The target is UPF0250 protein GCM10010995_09330 from Thiotrichales: MSNNGKKETPENKKEQALPAETTKAEGSETKQTETLFEFPCRFPIKIMANPQKEVAEFVLNTLEKYIENPEKIEFTTRESKTGKYISITAIFEATSKEQLDNIYQALSGHPEIHMVL

The starting antibody Fv, with VH and VL each numbered sequentially: VH: EVQLLESGGGLVQPGGSLRLSCAASGFTLSSYYISWVRQAPGKGLEWVSSISPSEGYEYYADSVKGRFTISRDNSKNTLYLQMNSLRAEDTAVYYCARANGGGNPSENQLSVWGQGTTVTVSS VL: QAVLTQPASLSASPGASASLTCTLRSGISVGSFFIYWYQQKPGSPPQYLLRYDSDSDKQQGSGVPSRFSGSKDASANAGILLISGLQSEDEADYYCMIYSLRKIVFGGGTKLTVL

Predicted starting complex, target first:
């Protein structure tokens, strides 16, 4: 696995994404991307983190705090091929840009989370 | 007026069964998270089970999973708790409680409570 | 290991303040949760007091006096219920609550005595 600037391109090949404080959902830009999403929509968030059990629990609790129908969250966790990271995918109903911004900000604040896409 | 009224409590032997009812008035039961919360004599509050709005996803405390079943009958606007394989530690006052919001996390406080119904499990 | 820990009892004088803590276990963070507070008097069901996430996201229960307020102490991993200007009718049991992994969790409760 070549990880010197591309090390975070394992089997699912997602590039490193900055926390919500510095980046937005994939493909998002400033106000010029407001047409990218119409709410409500099914929205995927991908998280790359250290492989501690508490991180997955933190992610679920954070999503539950902001999502009206937490029963409908699709949540999967996969280990990297080396076992040094976990990739968490959560698909849920997003209801507003403000909701997504709050989620990204909350997830990005965790020291064990490296990227939120 | 929004109200919840529990019934069906009583004295039952260990291993027995009992079904509690919670009649709702003044609101549509299936539009809200509704929960059973119990309190053993002299003890604190313990969550037992919840049912979600609309689709009715069921959640259970580990201590009752496999023995208790939550359900609702929308035509009677009534919540039920079927309790099987009862144990002495199930002795408690059982409350039903409604979350204030139908799915809004910031409004999910348990704002409506019934008066409770007493279950005593004793040999 | 209990998810939420509250001291079993607390005493304070009329007119003073009481600070009731609700400590989350290691492995979860108070910042991830709305902290809900309930009051219960003998022979009655619990009554909702307030919830707290931050100063910009909090809600007082209907008819609950402003002398009841919530906060968080991140360094202690705890939610806090502050009751100022204590009155005799504040003597009650107090429970904190969170939603965690789609389930409801209560603390063990604190019995507040107003002497």
């Amino acid at each position: 696995m070549s990880n010197n600037g591309k090390k975070e391109t394992p089997e699912n090949k997602k590039e490193q994404a900055l926390p919500a404080e510095t980046t937005k959902a994939e493909g998002s830009e400033t106000k010029q991307t407001e047409t990218l999403f119409e709410f409500p929509c099914r929205f995927p968030i991908k998280i790359m983190a250290n492989p501690q059990k508490e991180v997955a629990e933190f992610v679920l609790n954070t999503l539950e705090k902001y999502i009206e129908n937490p029963e409908k969250i699709e949540f999967t966790t996969r280990e990297s091929k080396t076992g040094k990271y976990i990739s968490i995918t959560a698909i849920f109903e997003a209801t507003s840009k403000e909701q997504l911004d709050n989620i990204y900000q909350a997830l990005s604040g965790h020291p064990e989370i490296h990227m939120v896409l | 007026e929004v109200q919840l009224l529990e019934s069906g409590g009583g004295l039952v032997q260990p291993g027995g069964s009992l079904r509690l009812s919670c009649a709702a008035s003044g609101f549509t039961l299936s539009s809200y998270y509704i929960s059973w919360v119990r309190q053993a004599p002299g003890k604190g509050l313990e969550w037992v089970s919840s049912i979600s709005p609309s689709e009715g996803y069921e959640y259970y405390a580990d201590s009752v999973k496999g023995r208790f079943t939550i359900s609702r009958d929308n035509s009677k606007n009534t919540l039920y708790l079927q309790m099987n394989s009862l144990r002495a530690e199930d002795t408690a006052v059982y409350y039903c409680a409604r979350a204030n919001g139908g799915g809004n996390p910031s409004e999910n406080q348990l704002s409506v409570w019934g008066q409770g119904t007493t279950v005593t499990v004793s040999s | 290991q209990a998810v939420l820990t509250q001291p079993a009892s607390l005493s304070a004088s009329p007119g003073a303040s009481a600070s009731l803590t609700c400590t989350l276990r290691s492995g979860i963070s108070v910042g991830s949760f709305f902290i809900y507070w309930y009051q219960q008097k003998p022979g009655s069901p619990p009554q909702y007091l307030l919830r707290y996430d931050s100063d910009s996201d909090k809600q007082q229960g209907s008819g609950v006096p402003s002398r009841f307020s919530g906060s968080k102490d991140a360094s202690a991993n705890a939610g806090i219920l502050l009751i100022s200007g204590l009155q005799s009718e504040d003597e009650a049991d107090y429970y904190c609550m969170i939603y965690s992994l789609r389930k409801i969790v209560f603390g063990g409760g604190t019995k507040l005595t107003v002497l």

All structures and binding effects here were computed, not measured.

The first candidate combined VH Tyr59Val with VL Gly31Asn/Phe33Met/Asp53Asn. The tyrosine had rested on target Glu71 and the phenylalanine on target Asn61, while the glycine backbone and the aspartate both held target Lys65. This sequence was predicted to bind more loosely than the start and gave no reliable pose. Losing two aromatic contacts and the aspartate's salt bridge may explain that.

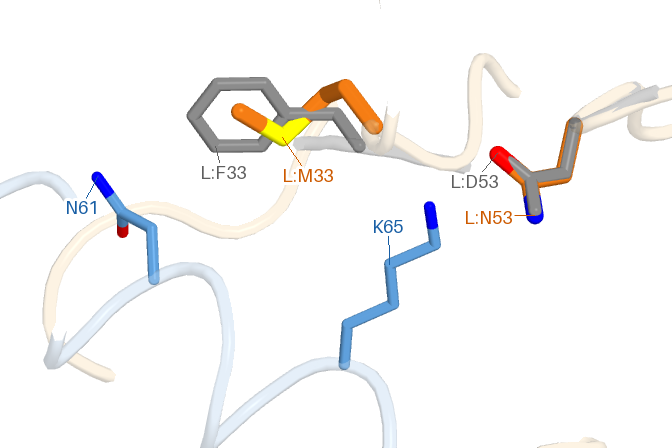
VL Phe33Met/Asp53Asn is overlaid on the earlier pose near target Asn61 and Lys65, with old side chains gray, new ones orange and target residues blue. In every panel, a dashed line is a polar contact in that particular model; some don't hold up in repeat predictions, and the text doesn't count them.

Next came VH Ser52Pro/Asn104Asp with VL Tyr99Asn/Leu101Ile. The first three residues had only grazed the target, but the leucine lay against target Glu57, Leu60 and Asn61, with backbone hydrogen bonds to Asn61 and Glu64. Relative to the running best, still the start, the modelled interaction was weaker. The pose was uncertain, though a beta-branched isoleucine might have fitted poorly in the leucine's place.

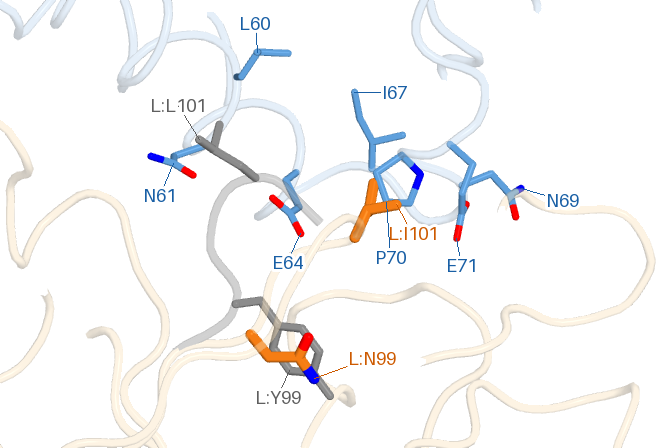
VL Tyr99Asn/Leu101Ile is shown on the earlier pose with target Leu60, Asn61, Glu64 and Pro70.

VH Tyr33Leu/Ser52His/Gly103Lys was tried with VL Ser100Thr. The tyrosine had packed against and hydrogen-bonded to target Glu71, and the others made only glancing contacts. With these mutations, predicted binding went down, so the start was kept. No dependable pose emerged to show which change was responsible.

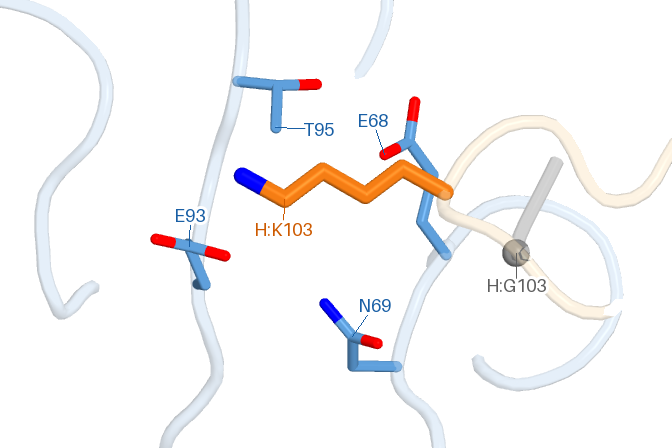
VH Gly103Lys is placed on the earlier pose near target Glu68 and Asn69.

VL Phe34Tyr/Asp53Leu changed two partners of target Lys65, the ring lying against it and the carboxylate pairing with its charge. In terms of computed binding, this was a step backward from the running best. The complex could not be placed with confidence, but leucine cannot form a salt bridge, which suggests one cause.

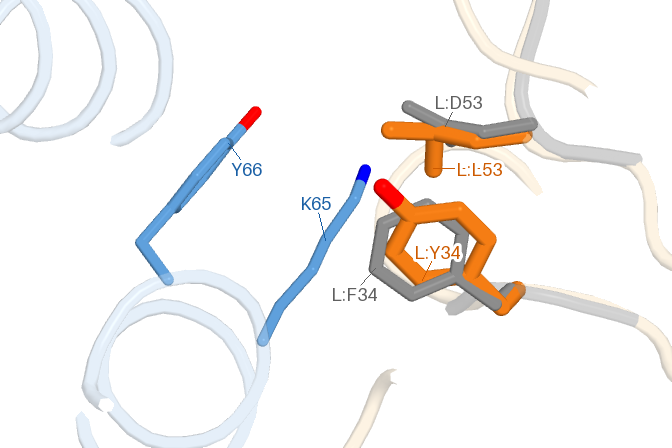
VL Phe34Tyr/Asp53Leu is overlaid on the earlier pose beside target Lys65 and Tyr66.

VH Glu58Thr/Asn108Arg altered a residue in CDR-H2 and one in CDR-H3, neither in steady contact with the target. The resulting sequence was predicted to bind far more tightly and became the running best. VH Thr58 made no lasting contact, while VH Arg108 brushed target Glu64, Ile67, Glu68 and Pro70. The pose shifted, costing the VL Arg25 salt bridge to target Glu57 and the VL Leu101 backbone bond to target Glu64. These contacts do not explain so large a gain. Possibly, removing an acid and adding a base suited this glutamate-rich surface.

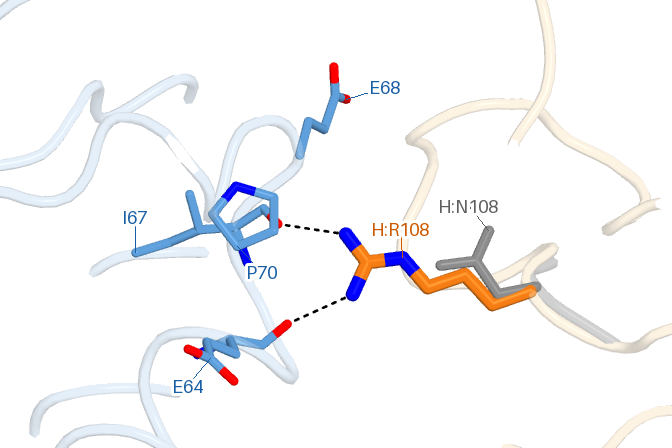
VH Asn108Arg is shown near target Glu64, Ile67, Glu68 and Pro70, with the old binder laid onto the new pose.

On that background came VH Glu55Tyr/Tyr57Leu/Pro105Phe with VL Gly31Phe. The glutamate had paired with target Lys72, the tyrosine lay on target Glu71, the proline sat against target Tyr66 through Glu68, and the glycine backbone bonded to target Lys65. Against the running best, the computed interaction was much weaker, with no trustworthy pose. The lost salt bridge and two bulky rings replacing compact residues were plausible causes.

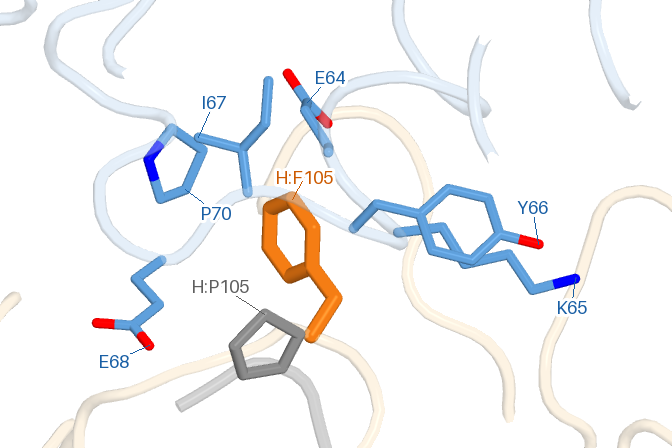
VH Pro105Phe is set on the earlier pose alongside target Lys65, Tyr66, Ile67 and Glu68.

Another candidate joined VH Arg108Trp to VL Ser32Gln/Phe34Glu/Arg102Phe. The first two positions had touched the target lightly, and VL Phe34 rested on target Lys65. VL Arg102 held target Glu64 through packing, a salt bridge and a backbone hydrogen bond, and also bonded to the backbone of target Pro70. Predicted binding fell sharply, and no clear pose was found. Removing two arginines while adding a glutamate probably worked against the acidic site.

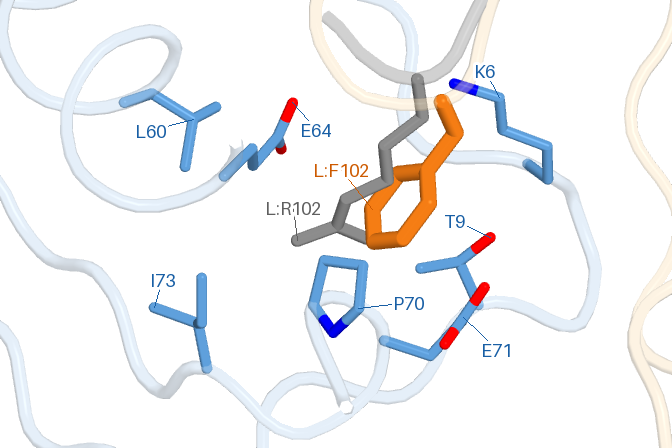
VL Arg102Phe is overlaid on the earlier pose among target Leu60, Glu64, Pro70, Glu71 and Ile73.

VH Tyr33Ile with VL Asp53Ser replaced a hydrogen-bond partner of target Glu71 and the salt-bridge partner of target Lys65. For modelled binding, the pair was a step back and was dropped. In a shifted pose, VH Ile33 had no steady contact, VL Ser53 hydrogen-bonded to target Lys65, and VL Leu101 regained its backbone bond to target Glu64. A neutral hydroxyl was probably a poorer match for the lysine than a carboxylate.

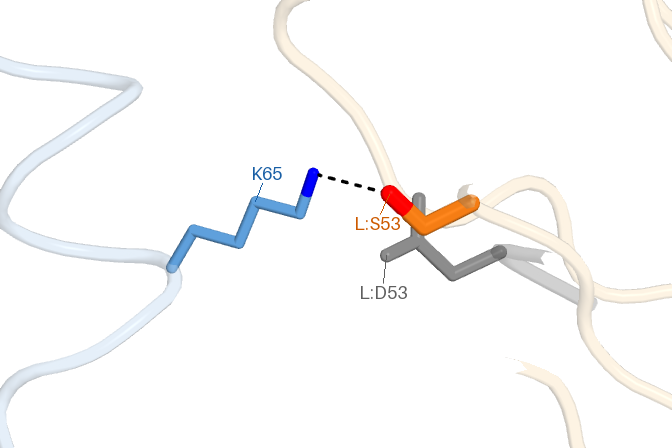
VL Asp53Ser is shown beside target Lys65.

VH Tyr33Asn/Gly103Asn changed the same tyrosine on target Glu71, plus a glycine that just reached target Glu68. This sequence was predicted to bind more tightly and became the running best. VH Asn33 made no steady contact, but VH Asn103 packed against target Glu68 and hydrogen-bonded to target Asn69. As the pose moved, VL Leu101 recovered its backbone bond to target Glu64, and VL Arg102 traded its packing and salt bridge there for packing on target Pro70. The new CDR-H3 contacts may have outweighed the loss of the tyrosine.

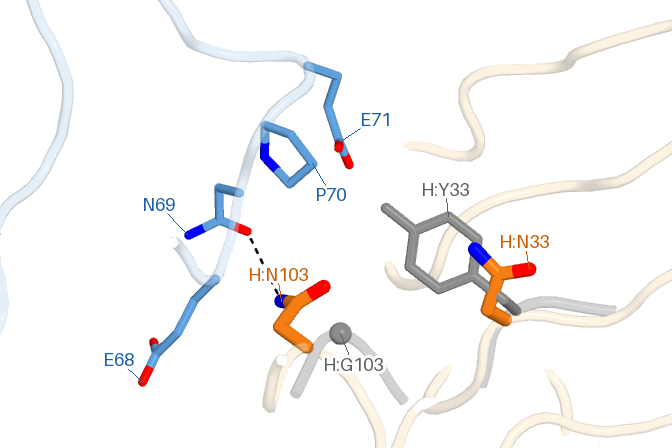
VH Tyr33Asn/Gly103Asn is shown with target Glu68, Asn69, Pro70 and Glu71.

In VL Ser100Lys/Arg102Phe, the serine had skimmed target Asn61 and Glu64, while the arginine hydrogen-bonded to target Glu64 and Pro70 and lay against Pro70 and Glu71. Relative to the running best, the predicted interaction was far weaker, and the pose was unresolved. Net charge was unchanged, so the arginine's particular reach and hydrogen bonding may have mattered, or the lysine may have crowded the loop.

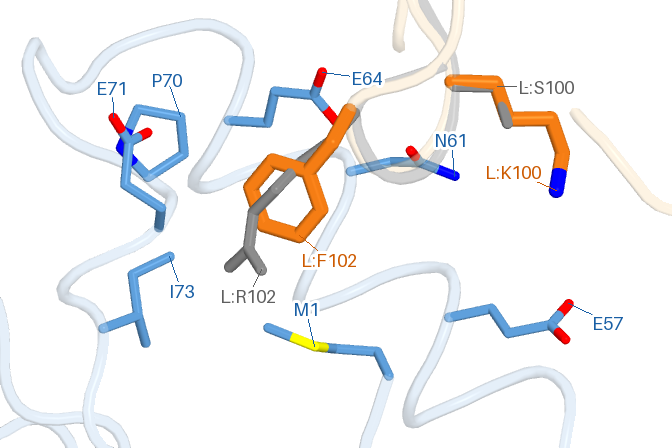
VL Ser100Lys/Arg102Phe is placed on the earlier pose near target Asn61, Glu64, Pro70 and Glu71.

VH Asn103Lys came with VL Gly31Glu/Asp53Gln/Arg102Leu. These replaced the asparagine on target Glu68 and Asn69, two partners of target Lys65, and the arginine spanning target Glu64, Pro70 and Glu71. Computed binding went down. VH Lys103 only grazed target Glu68, and VL Glu31 scarcely reached target Lys65, which now hydrogen-bonded to VL Gln53 and the VL Ser32 backbone and was no longer close to VL Lys72. VL Leu102 kept the backbone bond to target Glu64 and packed on Glu64 and Pro70. Losing the Lys65 salt bridge and the hydrogen bonds to target Asn69 and Pro70 probably outweighed the gains.

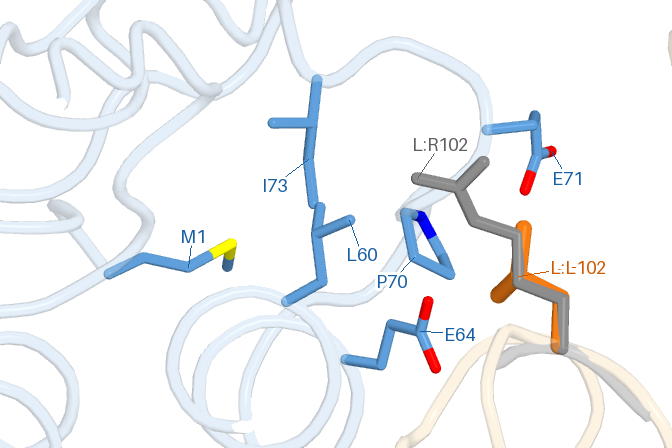
VL Arg102Leu is shown among target Leu60, Glu64, Pro70, Glu71 and Ile73.

VH Tyr57Phe/Tyr59His/Asn103Arg was combined with VL Gly31Glu. VH Tyr57 had packed on target Glu71, which VH Tyr59 only brushed. The asparagine contacted target Glu68 and Asn69, and the glycine backbone bonded to target Lys65. In terms of predicted binding this was an improvement, and all four mutations were carried forward. VH Phe57 lay against target Glu71 and Lys72, VH His59 hydrogen-bonded to target Glu71, and VH Arg103 packed and formed a salt bridge with target Glu68. VL Glu31 simply kept the backbone bond, so the VH changes seemed the likelier contributors.

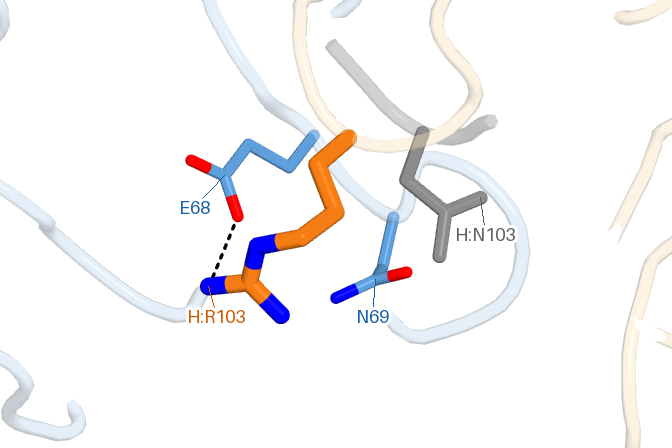
VH Asn103Arg is shown next to target Glu68 and Asn69.

VH Gly102Asn with VL Arg102Tyr changed a glycine without steady contacts and the arginine that was again salt-bridged to target Glu64, besides touching Pro70 and Glu71. The sequence was predicted to bind much more loosely than the running best. No reliable pose emerged, but as with phenylalanine, a neutral ring was probably a poor substitute for a flexible cation between two target glutamates.

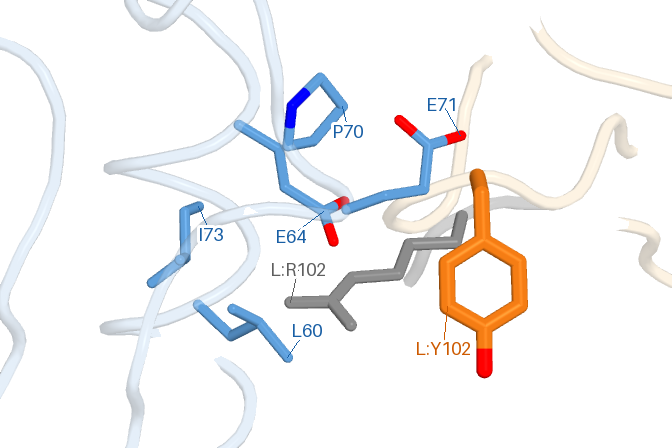
VL Arg102Tyr is overlaid on the earlier pose near target Glu64, Pro70 and Glu71.

VL Ser32Glu/Tyr99Arg replaced a serine lightly touching target Phe58, Asn61, Thr62 and Lys65, and a tyrosine that by now packed on target Glu64 and Pro70. Compared with the running best, the modelled interaction was far weaker, with no convincing placement. The glutamate may have been too large beside the target helix, and the tyrosine's packing may have been missed.

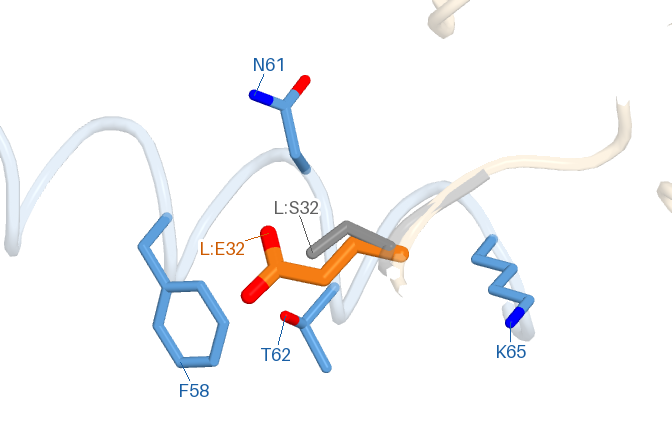
VL Ser32Glu is set on the earlier pose by target Phe58, Asn61, Thr62 and Lys65.

VH Phe57Tyr/Arg108Tyr changed the ring on target Glu71 and Lys72, and an arginine that now hydrogen-bonded to the backbone of target Glu64 and Ile67. Predicted binding dropped steeply. VH Tyr57 packed only on target Glu71, and VH Tyr108 merely grazed target Pro70. VH Arg103 gained a backbone-to-backbone bond with target Asn69 but stopped packing on target Glu68. Since earlier running bests had tolerated VH Tyr57, losing the arginine's charge and hydrogen bonds was the likelier cause.

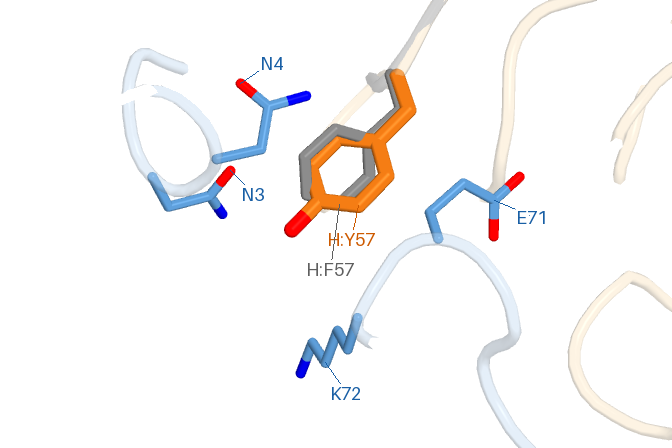
VH Phe57Tyr is shown near target Glu71 and Lys72, with the old binder laid onto the new pose.

VH His59Arg with VL Leu101Tyr replaced the histidine bonded to target Glu71 and the leucine contacting target Glu57, Leu60, Asn61 and Glu64. For computed binding, this was a large step backward. The pose shifted, VH Arg59 packed on target Glu71 without the hydrogen bond, and VH Arg103 lost its packing on target Glu68. VL Tyr101 retained some contacts but lost the packing on target Asn61 and the backbone bond to target Glu64. The larger side chains may have pushed the interface out of register.

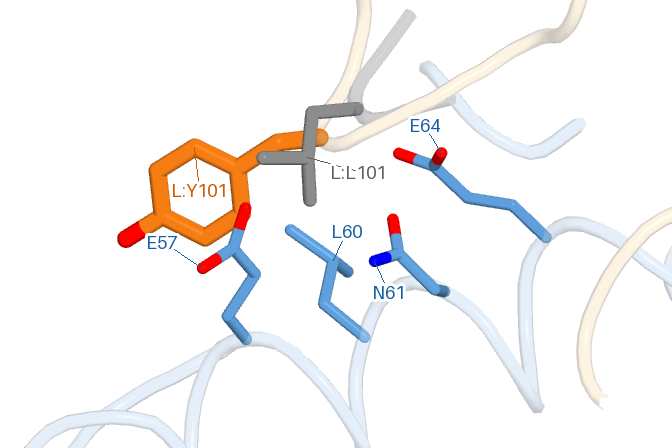
VL Leu101Tyr is shown against target Glu57, Leu60, Asn61 and Glu64.

VL Tyr99Asp/Leu101Ile altered the tyrosine on target Glu64 and Pro70 and the same leucine on the target helix. This sequence was predicted to bind far more loosely, and its pose was uncertain. An aspartate near target Glu64 would probably be repelled, and isoleucine may again have fitted poorly.

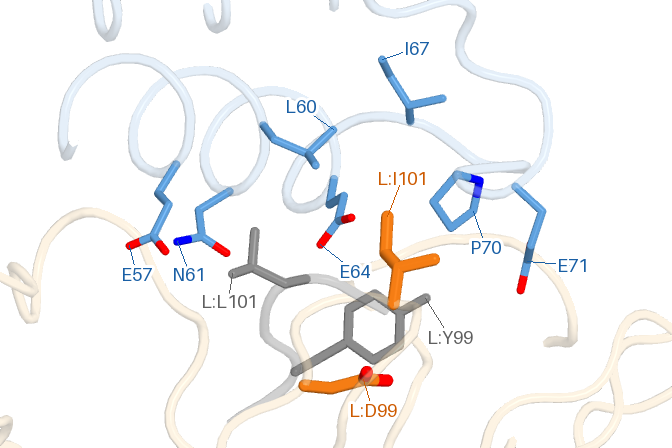
VL Tyr99Asp/Leu101Ile is overlaid on the earlier pose with target Glu57, Leu60, Asn61, Glu64 and Pro70.

The best design overall carried VH Tyr33Asn/Tyr57Phe/Glu58Thr/Tyr59His/Gly103Arg/Asn108Arg and VL Gly31Glu. It had a confidently modelled interface and was predicted to bind far better than the start.

Its sequence was: VH: EVQLLESGGGLVQPGGSLRLSCAASGFTLSSYNISWVRQAPGKGLEWVSSISPSEGFTHYADSVKGRFTISRDNSKNTLYLQMNSLRAEDTAVYYCARANGGRNPSERQLSVWGQGTTVTVSS VL: QAVLTQPASLSASPGASASLTCTLRSGISVESFFIYWYQQKPGSPPQYLLRYDSDSDKQQGSGVPSRFSGSKDASANAGILLISGLQSEDEADYYCMIYSLRKIVFGGGTKLTVL

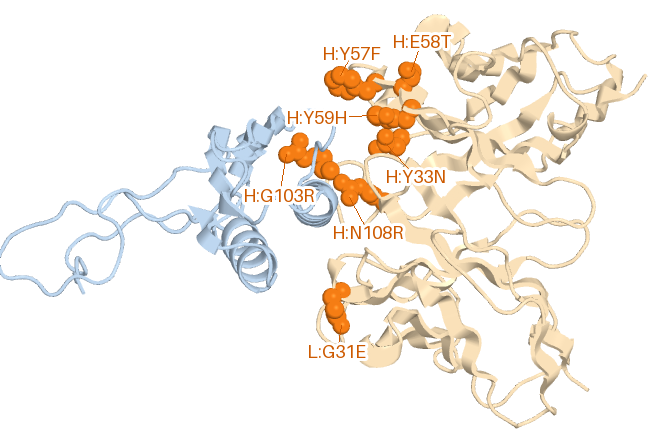
The whole final complex is shown with the target pale blue, the binder pale orange and side chains that differ from the start as orange spheres.

No mutation was tested alone, so preferences at individual positions are inferences. The predictions favored arginines facing the target's acidic stretch: VL Arg102 paired with target Glu64, VH Arg103 paired with target Glu68, and VH Arg108 bonded to the backbone of target Glu64 and Ile67. Charge alone did not ensure a gain, since both candidates with lysine at VH 103 lost ground. Around target Glu71 and Lys72, the favored set was an aromatic ring at VH 57, a hydrogen-bonding histidine at VH 59 and an acid at VH 55. Target Lys65 was best served by VL Asp53, with VL Phe34 alongside. Further packing came from VL Leu101, VL Tyr99, VL Phe33 and the compact VH Pro105.

The predictions disfavored candidates that neutralized VL Asp53, put aromatic rings in place of VL Arg102 or VH Arg108, replaced VL Tyr99 with a nonaromatic polar or charged residue, or swapped VL Leu101 for isoleucine or tyrosine. They left more freedom at VH 33, where asparagine was accepted, and at VL 31, where glutamate could preserve the backbone bond to target Lys65.